# Minibinder design against a GNAT family acetyltransferase

The target is an acetyltransferase (GNAT) family protein from Alphaproteobacteria.

Target sequence: MHLVHPSAAMLPSFIDALEKGWSPRNVDSERARLATLARIEAGREAFLAEFVDGATDGPPIELPDGRTVPRLPDLVRWMWDGEFCGVINLRWQEGTDALPPHTLGHVGYAVVPWKRGRGYASAALRGILPLARSVGLRRIELTTTADNVASIRTILNAGGRHVRDMTDVVHHAPDEIVGLYEIEL

Starting binder: MSEREEKIRKAIKKLFEKLNEKEFESDEDLFSSFDEEEIEIMREYAEENKEVIEEKEKELEELGLPEEHRKRTALGAAYKRWKKLKEEER

Predicted complex (target, then binder):
């Protein structure tokens, strides 16, 4: 399995995953899946052109409480083993390892259901670390719910450590308990 | 949600809010902001959910979480299960 840039040659396999029920988001997943399919249908070249490392020129992000915040610089990679396996993204603030309060982690990932349990998430997380260093990060933060054993295993296998458990009032229900993990780069 | 269940929810939520504020060197320091009723309700909750908490602690041990962190993470995981059960009983 390798991390690749999104490309036209790989797009049919990405579409197949969406049609089979995979979603690029772990929250509000069905809406995100259908919205992604609609964006591709509206224009494949335009869809692919959005994958520019470090771009911030998209619309502001709307939080669940109605506030809007600026987009952070980010980058996206696809997991690939001969077909689409999943997505991993990295987001950051220029010149600091810190994140704004509304952002719970530098990294997010989603493996297709039919390729889970193969160590792909851990491999992708390890693979993104050189990119995190290249944008000036000296460590990255990740969050996952306290009961998500698979995600905890992924993070620890990639060299992460548990920092603390906390409430998440922005990305999950207000009573959700999330673990904060970090990987030193 | 019953009055008791709401007291449990508030106490557990307060615990994780305190843990998010800073790292604490001891349980005594951490619980200095809690009154006797809050401490007792958390003890009752932990005893009632002991099997789930111990099960989660074993999973976290196998993953390699440090012993100091396991109990708190396991408590959070058990609390998520407890909330789901209470929602289903309504």
């Amino acid at each position: 399995m390798h991390l690749v840039h999104p490309s036209a040659a790989m797009l049919p396999s990405f579409i197949d995953a969406l049609e089979k029920g995979w979603s690029p988001r772990n929250v509000d997943s069905e809406r995100a899946r259908l919205a992604t399919l609609a964006r591709i249908e509206a224009g494949r070249e335009a869809f692919l052109a959005e994958f520019v490392d470090g771009a911030t020129d998209g619309p502001p992000i709307e939080l669940p409480d109605g506030r809007t915040v600026p987009r952070l610089p980010d980058l996206v990679r696809w997991m690939w083993d001969g077909e689409f396996c999943g997505v991993i993204n990295l987001r950051w603030q220029e010149g600091t390892d810190a994140l704004p309060p509304h952002t719970l982690g530098h990294v997010g990932y989603a493996v297709v259901p039919w390729k889970r349990g193969r160590g792909y998430a851990s491999a992708a997380l390890r693979g993104i670390l050189p990119l995190a260093r290249s944008v000036g990060l000296r460590r990255i933060e990740l969050t996952t719910t306290a009961d998500n054993v698979a995600s905890i295993r992924t993070i620890l296998n990639a060299g992460g450590r548990h920092v603390r458990d906390m409430t998440d009032v922005v990305h999950h229900a207000p009573d959700e308990i999330v673990g904060l993990y970090e990987i030193e780069l | 949600m019953s009055e008791r269940e709401e007291k449990i929810r508030k106490a557990i939520k307060k615990l994780f809010e305190k843990l998010n504020e800073k790292e604490f060197e001891s349980d005594e320091d951490l619980f200095s902001s809690f009154d006797e009723e809050e401490i007792e309700i958390m003890r009752e909750y932990a005893e009632e959910n002991k099997e789930v908490i111990e099960e989660k602690e074993k999973e976290l041990e196998e993953l390699g979480l440090p012993e100091e962190h396991r109990k708190r993470t396991a408590l959070g995981a058990a609390y998520k299960r407890w909330k789901k059960l209470k929602e289903e009983e309504r």

All structures and outcomes here are computed predictions, with no binding measurements behind them.

## 1. His69Val and Lys83Arg

This mutant is predicted to bind more tightly than the starting binder and becomes the parent sequence. In binder helix 4, Val69 gives up histidine's hydrogen bonds to target His162 but still packs against it. Arg83 replaces a hydrogen bond to the backbone of target Asp175 with a salt bridge, and binder Arg72 gains another with target Asp165. Charge pairing plausibly helps, though neither mutation is tested alone.

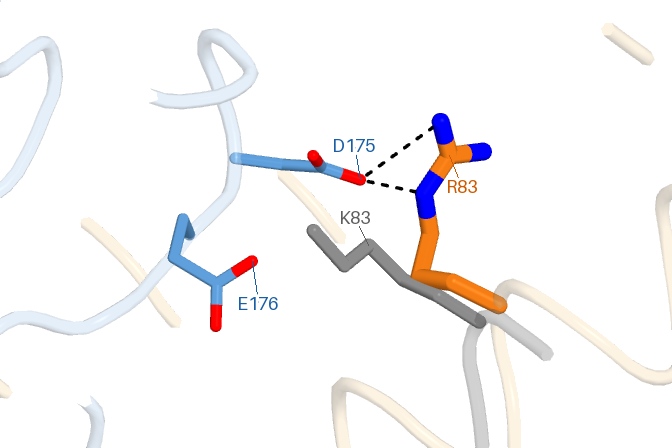
Lys83Arg near target Asp175 and Glu176, with the old side chain gray, the new one orange and target residues blue. In every panel, a dashed line is a polar contact in that particular model; only those that persist from model to model count as bonds in the text.

## 2. Lys13Arg and Leu65Asp

The binder with these mutations is expected to fall far short of the parent sequence, which stays. No reliable pose emerges. In the parent, helix 1's Lys13 pairs with target Asp168, and loop residue Leu65 touches target Leu156. Arginine preserves the charge, so aspartate beside a hydrophobic surface is the likelier culprit, though unproven.

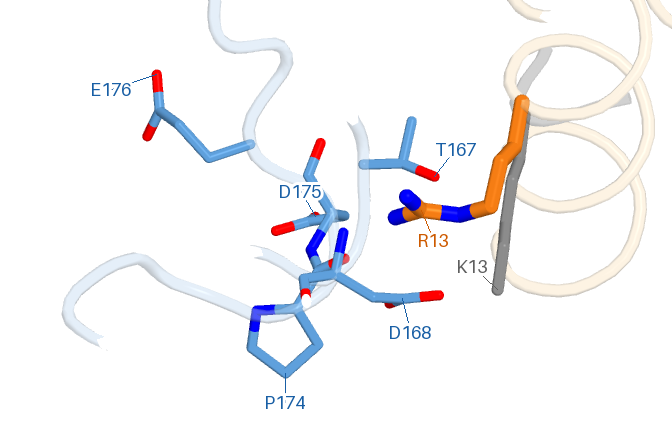
Lys13Arg, laid onto the parent's pose, near target Thr167, Asp168 and Asp175.

## 3. Asn20Ala and Glu59Ser

In the modelled complex, this mutant binds about as favorably as the parent sequence and is not kept. Ala20, in helix 1, trades contacts with target Arg164 and Asp165, including a hydrogen bond, for packing on Met166. Ser59, in helix 3, only grazes target Val149, where glutamate rested. Neither original side chain seems essential here.

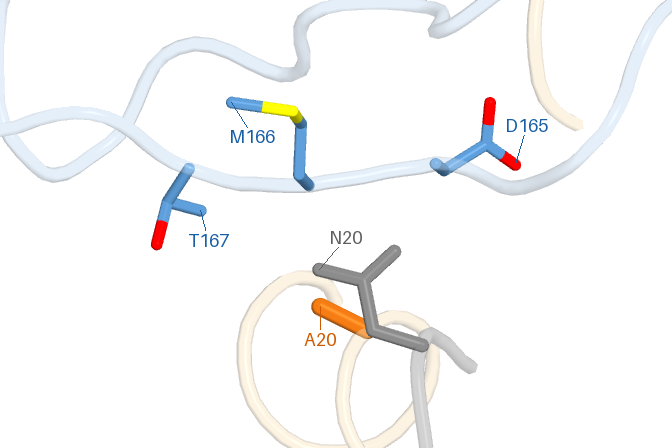
Asn20Ala near target Asp165, Met166 and Thr167, with the parent laid onto the new pose.

## 4. Gly76Ser

This mutant looks like a step backward in predicted binding and is dropped. Gly76, in helix 4, lightly brushes target Ala146 and Ile177. With serine the complex has no dependable pose, perhaps because a side chain hinders the helix's close approach.

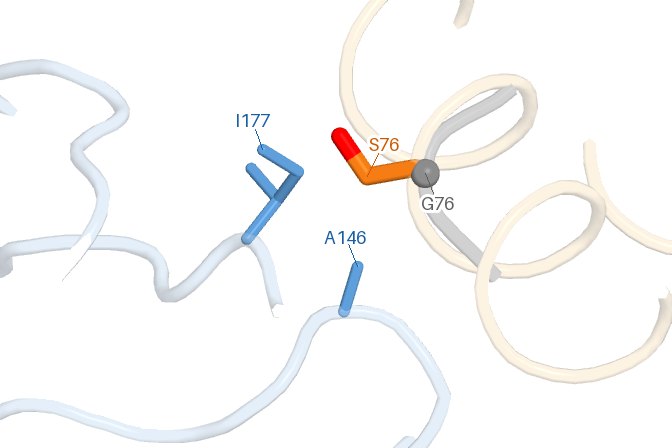
Gly76Ser beside target Ala146 and Ile177.

## 5. Phe16Leu

The prediction for Phe16Leu is much worse, so the parent sequence stands. Phe16, in helix 1, lies against target Asp165 and Ile177, while the mutant cannot be placed with confidence. Leucine is also hydrophobic but may fit poorly in this arrangement of the interface.

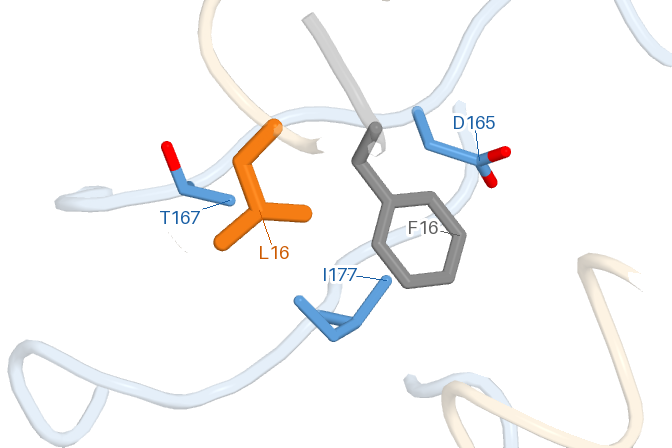
Phe16Leu, laid onto the parent's pose, near target Asp165, Thr167 and Ile177.

## 6. Phe16Arg

Phe16Arg is predicted to bind far more weakly than the parent sequence and is discarded. Again no reliable pose forms. Despite the acidic target residues nearby, a charged side chain seems a poor substitute for nonpolar packing on Ile177.

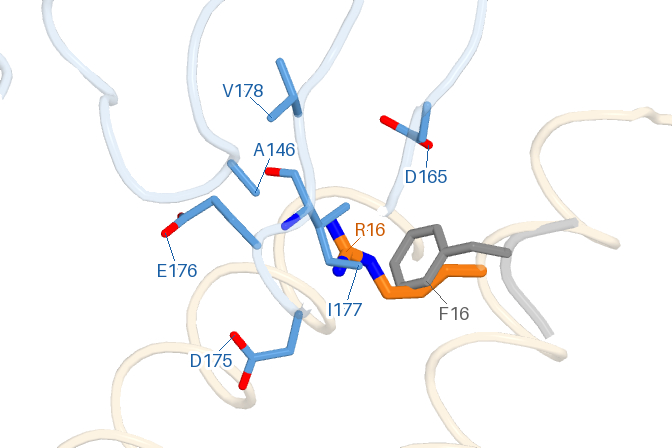
Phe16Arg, laid onto the parent's pose, near target Asp165, Asp175, Glu176 and Ile177.

## 7. Phe16Leu and Thr73Gly

This double mutant is predicted to outbind the parent sequence and replaces it. Leu16 keeps target Ile177 and exchanges Asp165 for Thr167 and Asp175. In helix 4, Thr73 packed on target Ala146, whereas Gly73 only skims Ala146 and Asp147. Binder Leu65 also gains target Ile152.

Phe16Leu alone fares badly on the same parent, so Thr73Gly makes the difference when leucine is present. Removing threonine's bulk may let the binder settle where leucine fits. Thr73Gly alone is untested.

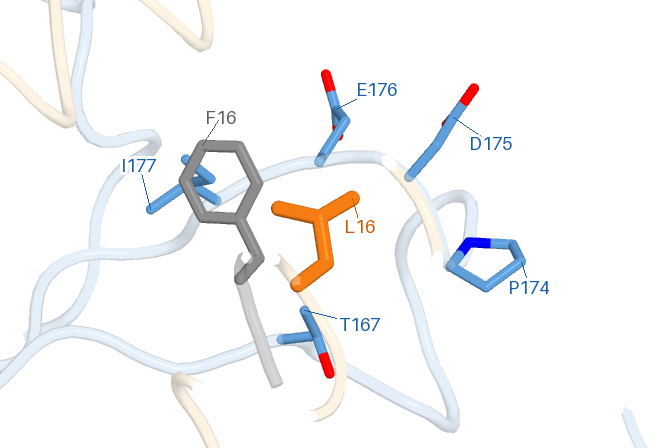
Phe16Leu near target Thr167, Asp175 and Ile177, with the parent laid onto the new pose.

## 8. Phe24Tyr

Modelled binding is about as favorable as that of the parent sequence, which is retained. Neither residue at this binder loop position makes steady contact with the target, so the added hydroxyl has no partner there.

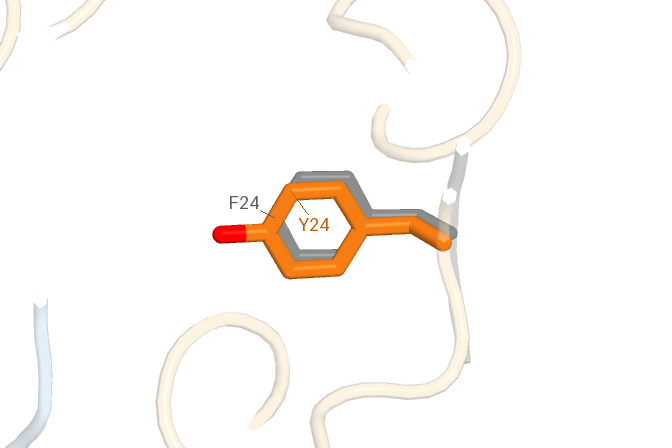
Phe24Tyr, with no target residue close enough to draw.

## 9. Asp27Asn

Asp27Asn looks like an improvement in predicted binding and is carried forward. Neither side chain at this helix 2 position steadily touches the target, and binder Leu60 loses its packing on target Val149. The contacts do not explain the gain, though shedding a negative charge might suit an acidic site.

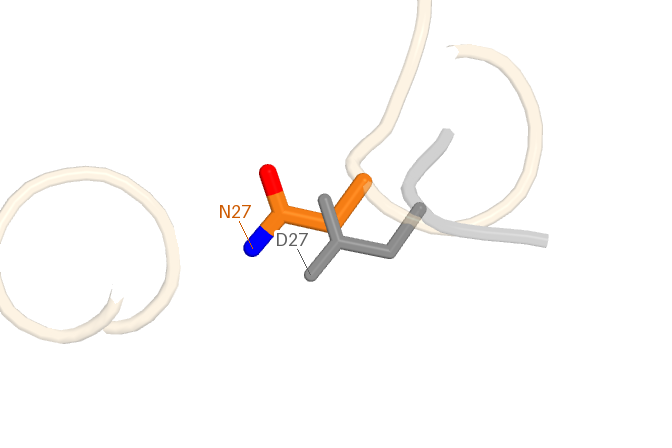
Asp27Asn, with no target residue within drawing range.

## 10. Phe24Tyr

On the new parent sequence, the prediction is no real difference, and the mutation is left out. Tyr24 now hydrogen-bonds to the backbone of target Asp165, where phenylalanine has no steady contact. An extra hydrogen bond need not help, possibly because it merely replaces one to water.

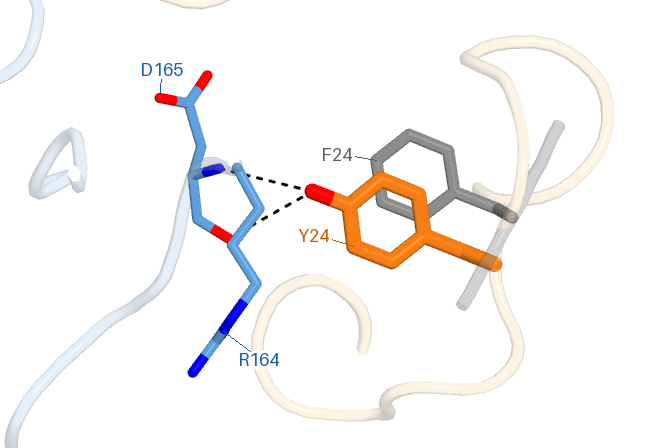
Phe24Tyr near target Arg164 and Asp165.

## 11. Gly76Ser

This mutant is predicted to bind more loosely than the current parent sequence and is set aside. Gly76 grazes target Ile177, while Ser76 grazes Asp147 and Glu176. Binder Leu60 and Lys80 gain packing, but Asn20 loses its hydrogen bond to the backbone of target Thr167. Losses on two parents suggest that even serine disturbs the fit here.

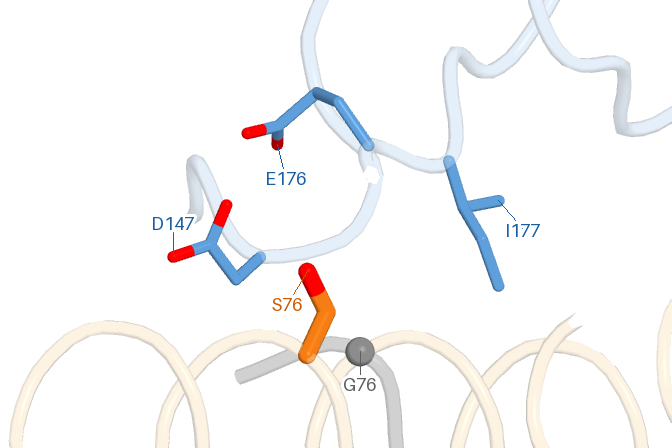
Gly76Ser near target Asp147, Glu176 and Ile177.

## 12. Leu16Ser and Lys80Asn

The binder with this pair is predicted to underperform the parent sequence by a wide margin and is dropped. Ser16 loses leucine's packing on target Asp175. Asn80, in helix 4, is short and neutral, forfeiting lysine's salt bridges to target Asp147 and Glu176. A new bridge from binder Arg83 to Glu176 apparently cannot compensate. Either mutation could drive the loss.

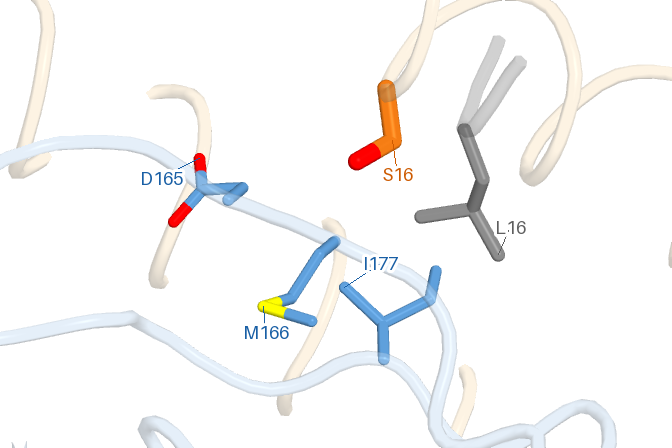
Leu16Ser near target Asp165, Met166 and Ile177, with the parent laid onto the new pose.

## 13. Ile12Phe

The Ile12Phe mutant is computed to bind more favorably and becomes the parent sequence. This helix 1 position has no steady target contact before or after, so the interface offers no explanation. The larger ring may improve packing within the binder.

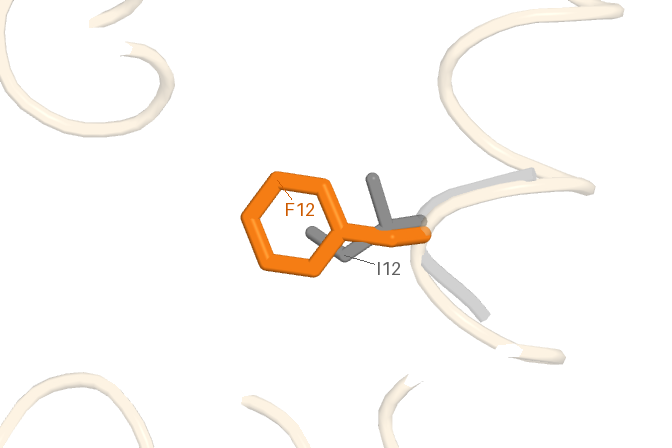
Ile12Phe, with no target residue near enough to show.

## 14. Leu19Ile and Leu63Phe

This mutant looks like a setback in predicted binding and is not kept. Ile19, in helix 1, adds target Asp165 and Met166 to its contact with Ile177. Phe63, in helix 3, adds target Leu156 to Val149, Ile152 and Arg153. However, binder Lys56 loses its hydrogen bond to the backbone of target Asp147, and Leu65 leaves target Ile152. Either new shape may displace neighbors, so broader contact need not mean a better fit.

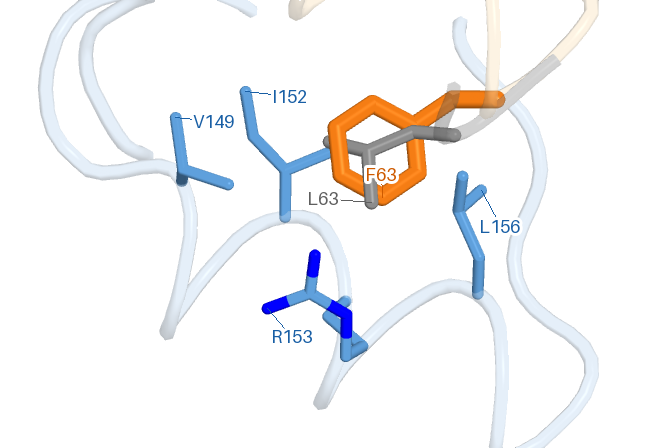
Leu63Phe against target Val149, Ile152, Arg153 and Leu156.

## 15. Leu60Phe and Leu65Asn

The prediction is much worse, and the parent sequence stays. No credible pose is found. In the parent, helix 3's Leu60 lightly touches target Ala146, Val149 and Ile152, and Leu65 packs on Ile152. Phenylalanine may crowd this patch, or asparagine may be too polar for it.

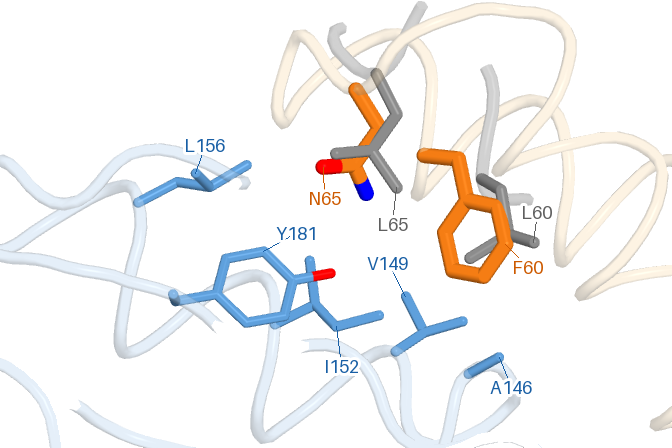
Leu60Phe and Leu65Asn near target Ala146, Val149, Ile152, Leu156 and Tyr181.

## The resulting design

The best design is mutant 13, carrying Ile12Phe, Phe16Leu, Asp27Asn, His69Val, Thr73Gly and Lys83Arg. It is predicted to bind far better than the starting binder, with a confidently modelled interface.

Final binder: MSEREEKIRKAFKKLLEKLNEKEFESNEDLFSSFDEEEIEIMREYAEENKEVIEEKEKELEELGLPEEVRKRGALGAAYKRWRKLKEEER

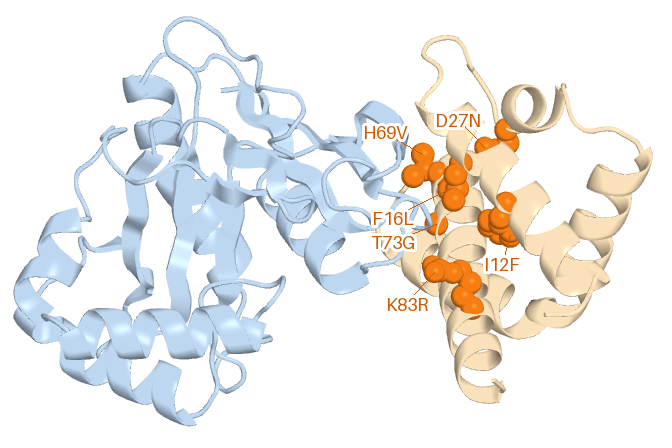
The final complex, with the target pale blue, the binder pale orange and side chains changed from the start as orange spheres.

## What the predictions favor

The models favor long, positive side chains facing the target's acids: binder Lys80 with Asp147 and Glu176, Arg83 with Asp175, and Arg72 with Asp165.

They also favor moderately sized hydrophobic residues. Binder Leu16 and Leu19 cover target Ile177, Leu63 and Leu65 meet the target helix around Val149 and Ile152, and Val69 rests on target His162. Binder Lys56 and Asn20 add hydrogen bonds to target Asp147 and Thr167, although Asn20 appears replaceable on an earlier parent.

Within the binder, keep Gly76, and pair Leu16 with Gly73. Phe12 and Asn27 improve predicted binding without steady target contact. Avoid arginine at 16 and serine at 76. Treat serine at 16, polar residues at 65, loss of charge at 80, isoleucine at 19 and phenylalanine at 60 or 63 with caution, since each fares poorly but is tested only alongside another mutation.